# Reading a minibinder interface on a DUF6894 protein

The starting design is a helical minibinder of 94 residues, modelled against a helix and the neighbouring strands of a DUF6894 domain-containing protein from Phyllobacterium sp. 628. Every structure and every verdict on binding here comes from computation, not from experiment.

Target sequence, possibly one domain of the protein: MPKFRFVFHEETEREEVTDIELRDHEEALAEARRAALETIIDEVLEGNDPTRWVVRVYNDTEQLIGTIFFVDLLSSAPNPPGL

Starting design: NEELEEKELVKEGFMKRQNKRWERLQKFLDSLSKSELVDIFYDFRDFIERFVKDTESAIEIIDELIDAFENGEISIEEVVEEVKAVFRDALLNQ

Predicted complex (target, then binder):
């Protein structure tokens, strides 16, 4: 199974989640959205504003597959542009 | 059942990150009085209302959960899990 690396850009901090085996790009982006969503929920409960945070997803050849903007998860738009 | 699905959602490195963040959240909440916790839950509710579309039903549920917690009808662990679930559902289904 391909491996992915997730880089969370949390304004003043950077956190990596590495060597995550997932089926493909689509599943990797879905997992990034899920992780970002859980991060939003916990941060907001702590009284923080994570709306400017992002997570970048890289494949095992270090190519950027996509970027999940935390603010876009809040809008809940039915047809988000430019995925 | 529930543990198996959580393991699939939180892989090796995701599980470590999520556990660390969960522990931090628990320590934060444990440091607060009941009245401060109620204030935190109202701030959480206000964030949802401000940033998420079509949240009227979610807000009503959260208000009921805060009242139940304040009245001692549910524990801190229960209200935290339930308000998080309401927010999660609002983000996934809206």

Binder helix 2 sets F14 against target F6, F8, V17, I20 and A35, while its R17, R21 and R24 pair with target glutamates. Helices 3 and 5 cover a hydrophobic stripe formed by target L37, I40, I41, V44, L45 and L74. Beside that stripe, binder K84 and R88 form salt bridges with target D42 and E38, respectively.

Each mutant carries several swaps made on the working design, meaning the best so far, so the effect of any single swap can only be inferred.

## The hydrophobic stripe and its acidic border

The first mutant combines F28->L, V80->A and L91->D, and is predicted to destabilize the complex greatly. Binder L91 rests on target L37 and L74, whereas aspartate only grazes L37. A charge beside these leucines is the likeliest cost, since binder L28 still meets target E46 and position 80 has little contact to lose.

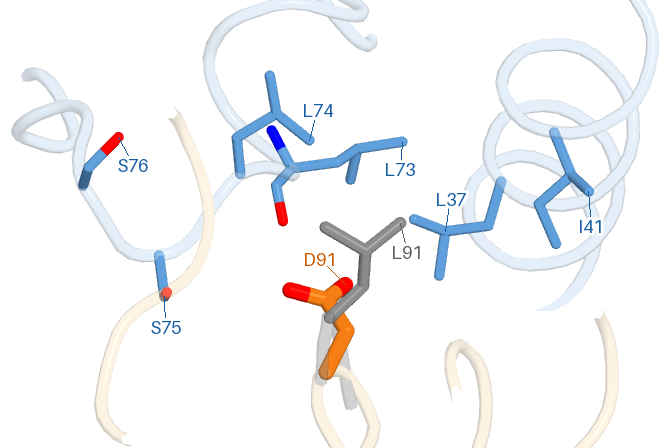
L91->D near target L37 and L74, with the old side chain gray, the new one orange and target residues blue. Only one of the repeated predictions is pictured each time, with dashes for its possible hydrogen bonds; the discussion ignores those that don't recur across predictions.

With K53->R, V80->I and K84->E, predicted affinity is lower. Binder positions 53 and 80 only brush the target, before and after. Binder E84 still lies on target I41 and L45, but the salt bridge to target D42 gives way to like charges at close range, which probably repel.

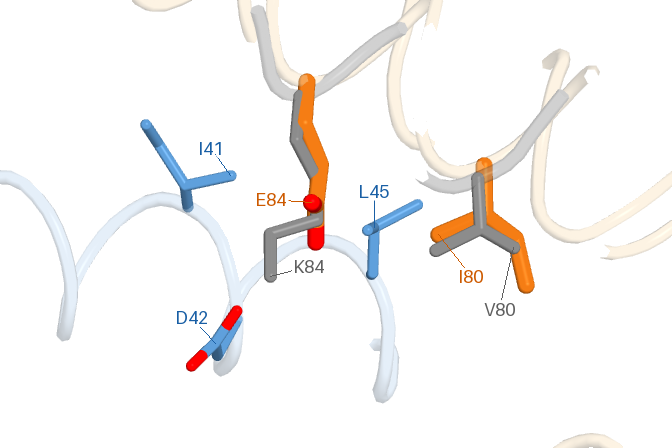
K84->E and V80->I beside target I41, D42 and L45.

The modelled interface deteriorates sharply with L9->D, R24->L and A90->Y. Binder R24 pairs with target E43 and E46, while leucine has no charge to offer and hardly reaches E46. Binder positions 9 and 90 have no steady contact in either form, so contacts cannot explain any share they have in the loss.

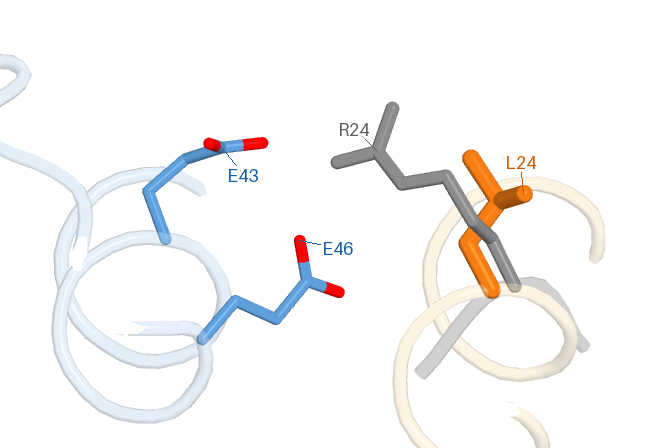
R24->L beside target E43 and E46.

Together, R17->E, R24->D and I40->D are predicted to impair binding severely. The mutant cannot be placed reliably, so its contacts are unknown. Repulsion and poor burial are plausible: acids replace two binder arginines that faced target glutamates and an isoleucine that lay on target L45.

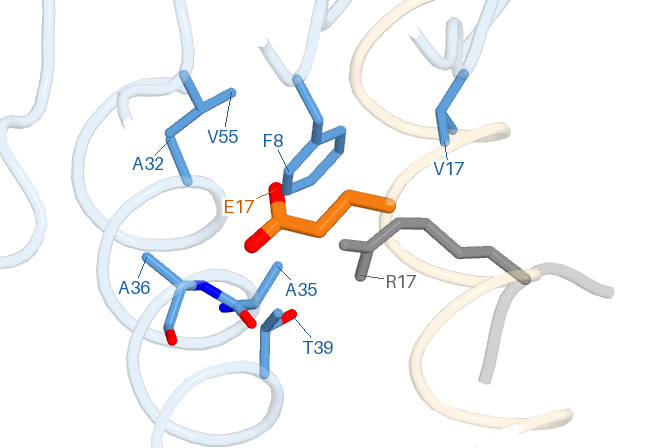
R17->E, with the mutant laid onto the earlier pose, near target F8, V17 and T39.

The combination of L25->F, K84->L and L91->V is predicted to be very harmful. Binder F25 loses a backbone hydrogen bond to target E46, L84 gives up target D42 and L45, and V91 falls short of target L74. Binder R21 gains a salt bridge to target D42, but F87 leaves target I40, V44 and L74, suggesting that the stripe is less well covered.

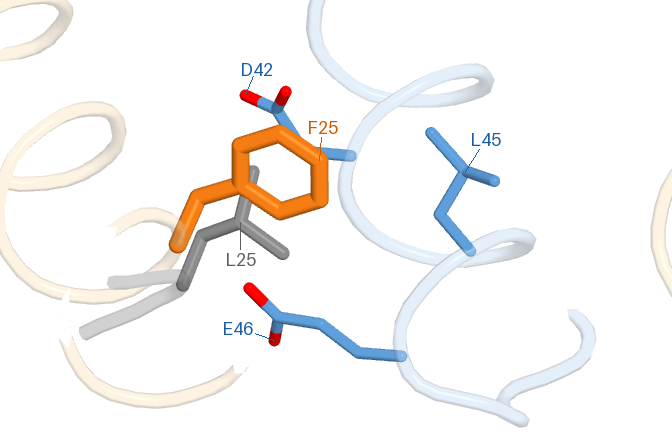
L25->F beside target D42, L45 and E46.

Predicted affinity is lower for K11->H, F47->M and R88->K. Binder M47 keeps target V44 but misses T51 and L74, which the ring reached. Binder K88 stays on target L37 and I41 without the salt bridge to E38, perhaps because lysine is shorter than arginine. Binder position 11 makes no steady contact either way.

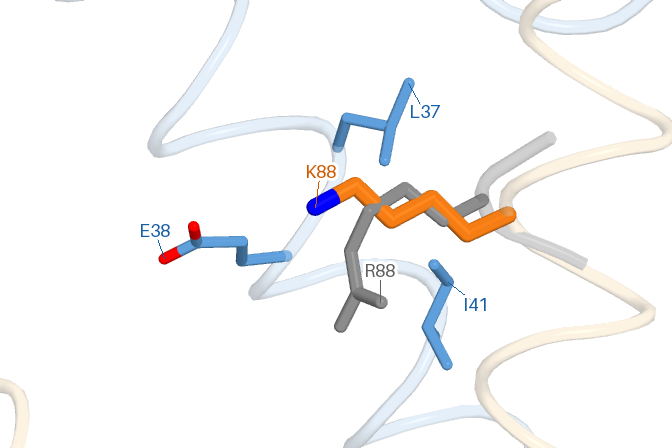
R88->K beside target L37, E38 and I41.

A mutant carrying R21->I, L25->M and F87->V is predicted to destabilize the complex. Binder position 21 trades salt bridges with target E10, E15 and E43 for packing against D42. Binder V87 holds only target I41, where phenylalanine also spanned I40, V44 and L74. Both look costlier than binder M25, which keeps the leucine's contacts.

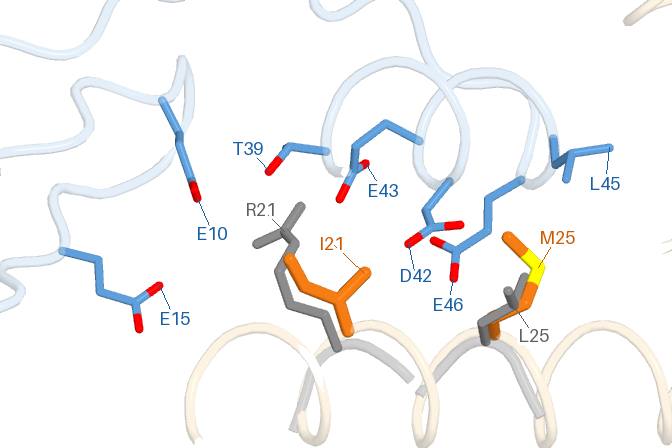
R21->I and L25->M among target E10, E15, D42, E43 and E46.

## The strand patch and the adjoining helix

With F14->Y, R17->M and R88->L, the modelled interface deteriorates greatly. Binder Y14 leaves the patch around target F6 and F8 and hydrogen-bonds to E31, possibly because its hydroxyl suits that nonpolar site poorly. Binder M17 retains only target V17, and L88 packs against target E38 without the former salt bridge.

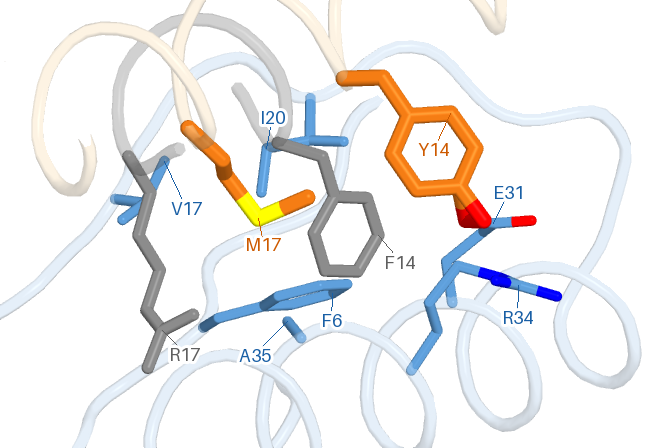
F14->Y and R17->M, with the old binder laid onto the new pose, near target F6, V17 and E31.

The swaps R17->M, R21->L, F47->L and R88->Y are predicted to be very harmful. No trustworthy pose emerges to explain why. The replaced arginines paired with target E10, E15, E38 and E43, so lost charge complementarity is a reasonable guess.

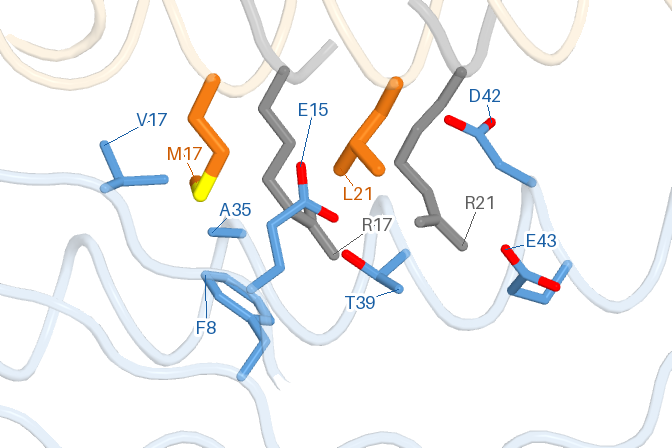
R17->M and R21->L near target F8, E15 and E43.

The swaps V10->F, Q18->L and K84->R are predicted to improve binding. Binder V10 had no steady contact, but phenylalanine lies across target E31, R34, A35 and E38. Binder L18 settles against target E38, and R84 preserves the lysine's packing and its salt bridge to target D42. The added coverage probably helps, since even charged side chains offer carbon surfaces to pack against. This mutant becomes the working design.

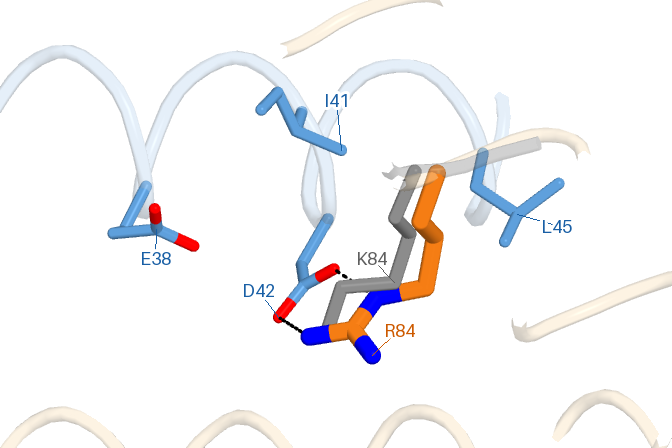
K84->R beside target E38, I41, D42 and L45.

Adding L9->E, F14->W, F28->L and L92->F lowers predicted affinity. Binder W14 keeps the strand patch and adds a hydrogen bond to target E31, while positions 28 and 92 keep their partners. The cost may lie nearby: binder position 9 loses its backbone hydrogen bond to target R34, and binder F10 and L18 both leave target E38.

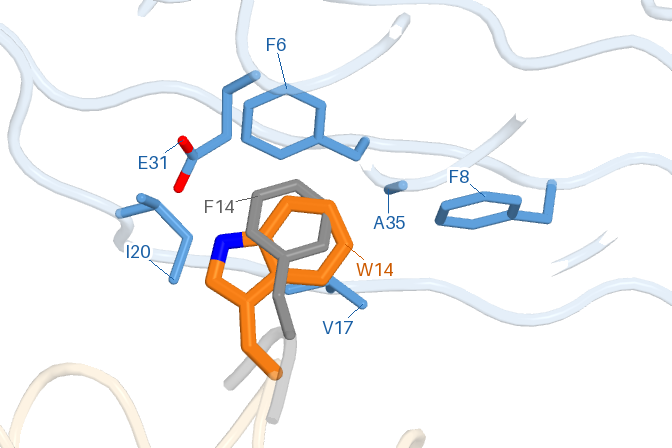
F14->W among target F6, F8, V17, I20 and E31.

## Around target L45 and L74

The modelled interface deteriorates with L25->H, F41->Y and F44->L. Binder H25 hydrogen-bonds to target E46 but leaves D42, and binder Y41 and L44 only skim target L45, where both phenylalanines packed. Binder F10 also loses much of its footing. New hydrogen bonds, including some from the binder backbone at F51, apparently fail to repay the lost packing.

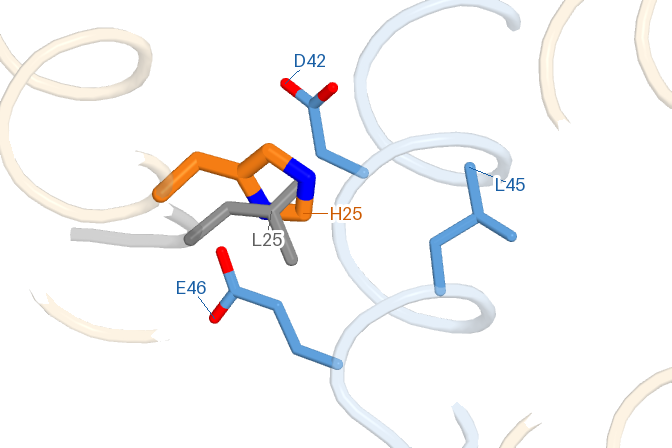
L25->H beside target D42, L45 and E46.

In combination, K11->R, F28->G and F44->L are predicted to destabilize the complex strongly. Binder R11 adds target L22, and L44 here still packs against target V44 and L45. However, binder G28 loses target E46, and F87 slips off target I40 and L74. Glycine may also loosen helix 2 by making its backbone more flexible.

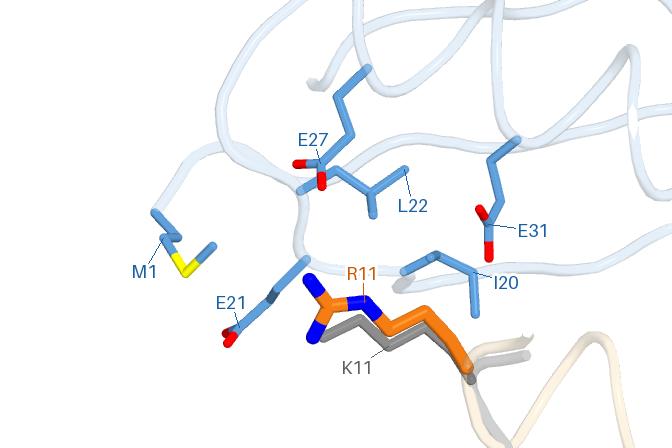
K11->R near target I20, L22 and E31.

Predicted affinity is much lower with F28->L, F44->A, L91->Q and Q94->E. Binder A44 scarcely reaches target V44 and L45, and E94 lets go of target S76. Binder L28 and Q91 keep their partners, but the latter now puts a polar amide against target L37 and L74. Poorer nonpolar coverage of the stripe is the likely explanation.

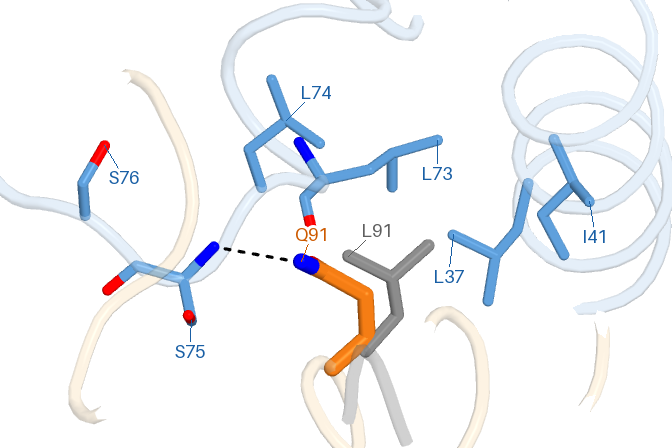
L91->Q near target L37, I41 and L74.

The mutant with V52->M, F87->V and Q94->N is predicted to impair binding greatly. Binder M52 gains packing against target L74, while N94 loses target S76. As in the earlier mutant with this swap, binder V87 reaches only target I41 and binder R88 loses that residue, suggesting that the ring at 87 helps seat helix 5.

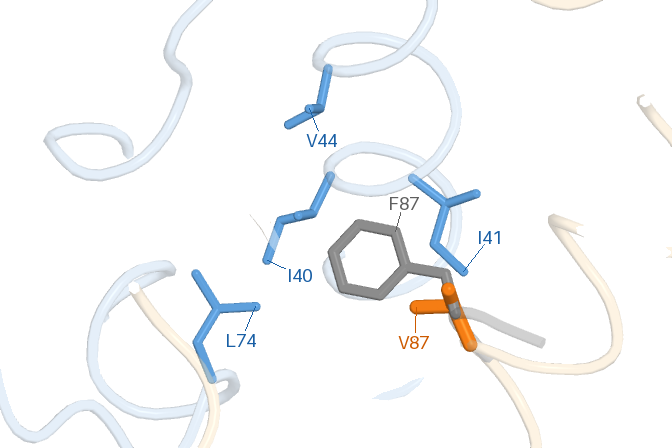
F87->V among target I40, I41, V44 and L74.

## The two ends of helix 2 and the interface rim

Taken together, F14->I, F28->K and V52->L are predicted to be harmless, with no clear gain, so the working design stays. Binder I14 holds target F6, F8 and V17 while losing I20, E31 and A35. Binder K28 hydrogen-bonds to the backbone of target E46, and L52 packs against target L74. Neither ring appears indispensable, although gains may be masking losses.

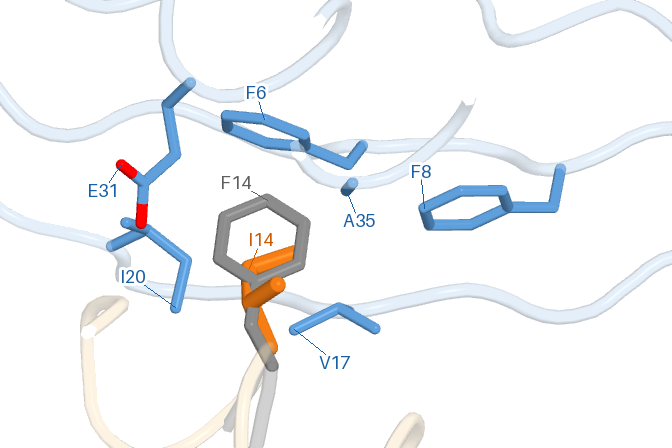
F14->I among target F6, F8, V17 and I20.

With L9->Y, L25->M, F28->W and F47->L, predicted affinity is far lower. Binder Y9 loses the backbone hydrogen bond to target R34, M25 leaves target D42, and W28 finds no new partner. Binder L47 keeps target V44 but exchanges T51 and L74 for G47. Methionine at binder position 47 lost the same partners, which hints that phenylalanine's reach matters.

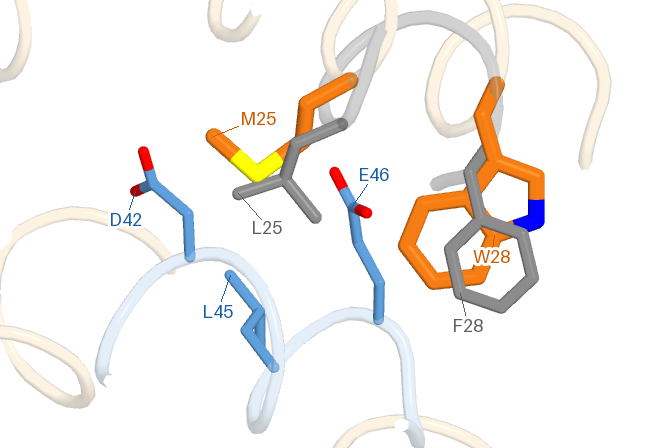
L25->M and F28->W beside target D42, L45 and E46.

The combination of L9->G, F14->M, R17->H and W22->Y is predicted to stabilize the complex. Binder G9 keeps the backbone bond to target R34, M14 keeps the ring's partners except target I20, and Y22, like the tryptophan, only brushes target D42. Binder H17 still lies on target F8, E15 and V17, without arginine's salt bridges or hydrogen bond.

The swapped residues' own contacts do not explain the gain. The segment may simply sit better, since binder K11 gains a backbone hydrogen bond to target E31, L18 reaches target A35, and R21 meets target T39. All four swaps pass into the working design.

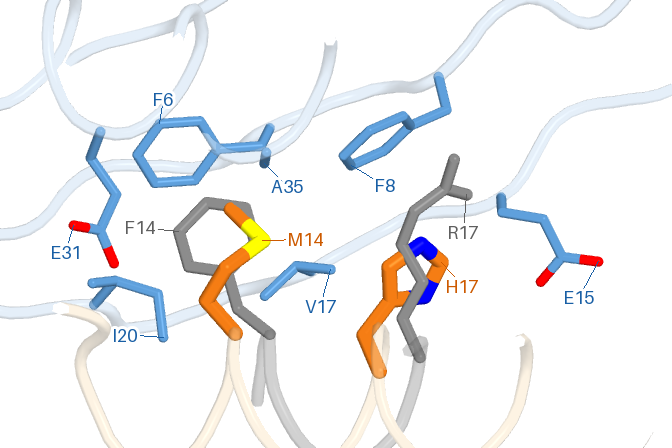
F14->M and R17->H among target F6, F8, E15 and V17.

Predicted affinity is about unchanged with F28->K, I40->V and F51->H, and these swaps are not kept. Binder K28 packs against target E46 and hydrogen-bonds to its backbone. Binder V40 only grazes target L45, while H51 loosens on target T51 and L74 and loses the backbone bonds to S76. Either these rim contacts matter little or the lysine offsets their loss.

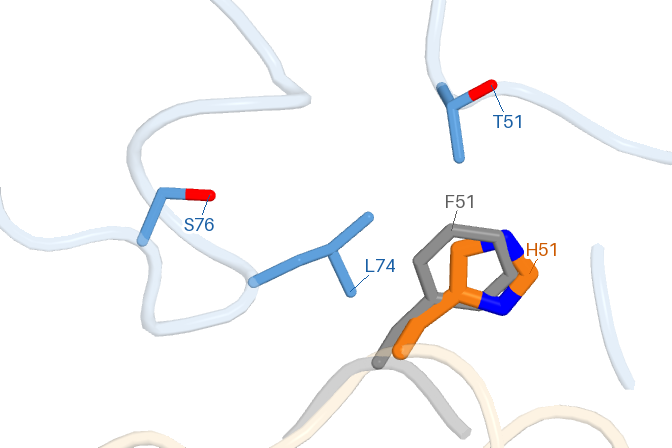
F51->H beside target T51, L74 and S76.

## What this target wants

The best design overall carries L9->G, V10->F, F14->M, R17->H, Q18->L, W22->Y and K84->R. Its interface is modelled with confidence, and its predicted affinity is much higher than that of the starting design.

Final design: NEELEEKEGFKEGMMKHLNKRYERLQKFLDSLSKSELVDIFYDFRDFIERFVKDTESAIEIIDELIDAFENGEISIEEVVEEVRAVFRDALLNQ

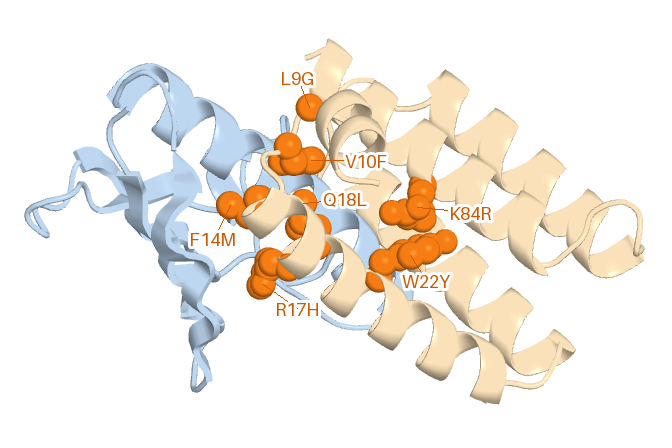
The whole final complex, with the target pale blue, the binder pale orange and side chains that differ from the start as orange spheres.

The predictions favor large nonpolar side chains over the target's hydrophobic stripe: phenylalanine at binder positions 44, 47 and 87, and leucine at 91. Along the acidic border they favor arginine at binder positions 21, 84 and 88, facing target E10 and E43, D42, and E38, respectively. Binder R24 seems worth keeping too, although its starting salt bridges are not among the final contacts.

Toward the target's strands, the favored arrangement puts binder F10 and L18 on the target helix and a nonpolar residue at 14, such as methionine, against target F6, F8 and V17. Histidine can serve at binder position 17 without a salt bridge. The rim appears more forgiving, accepting lysine at binder position 28 and histidine at 51.

The predictions argue against acids facing the target's acids, polar or smaller residues at the central stripe positions, and rings bulkier than phenylalanine at binder position 14. Because the swaps always come in groups, each preference is a pattern across mutants rather than an isolated effect.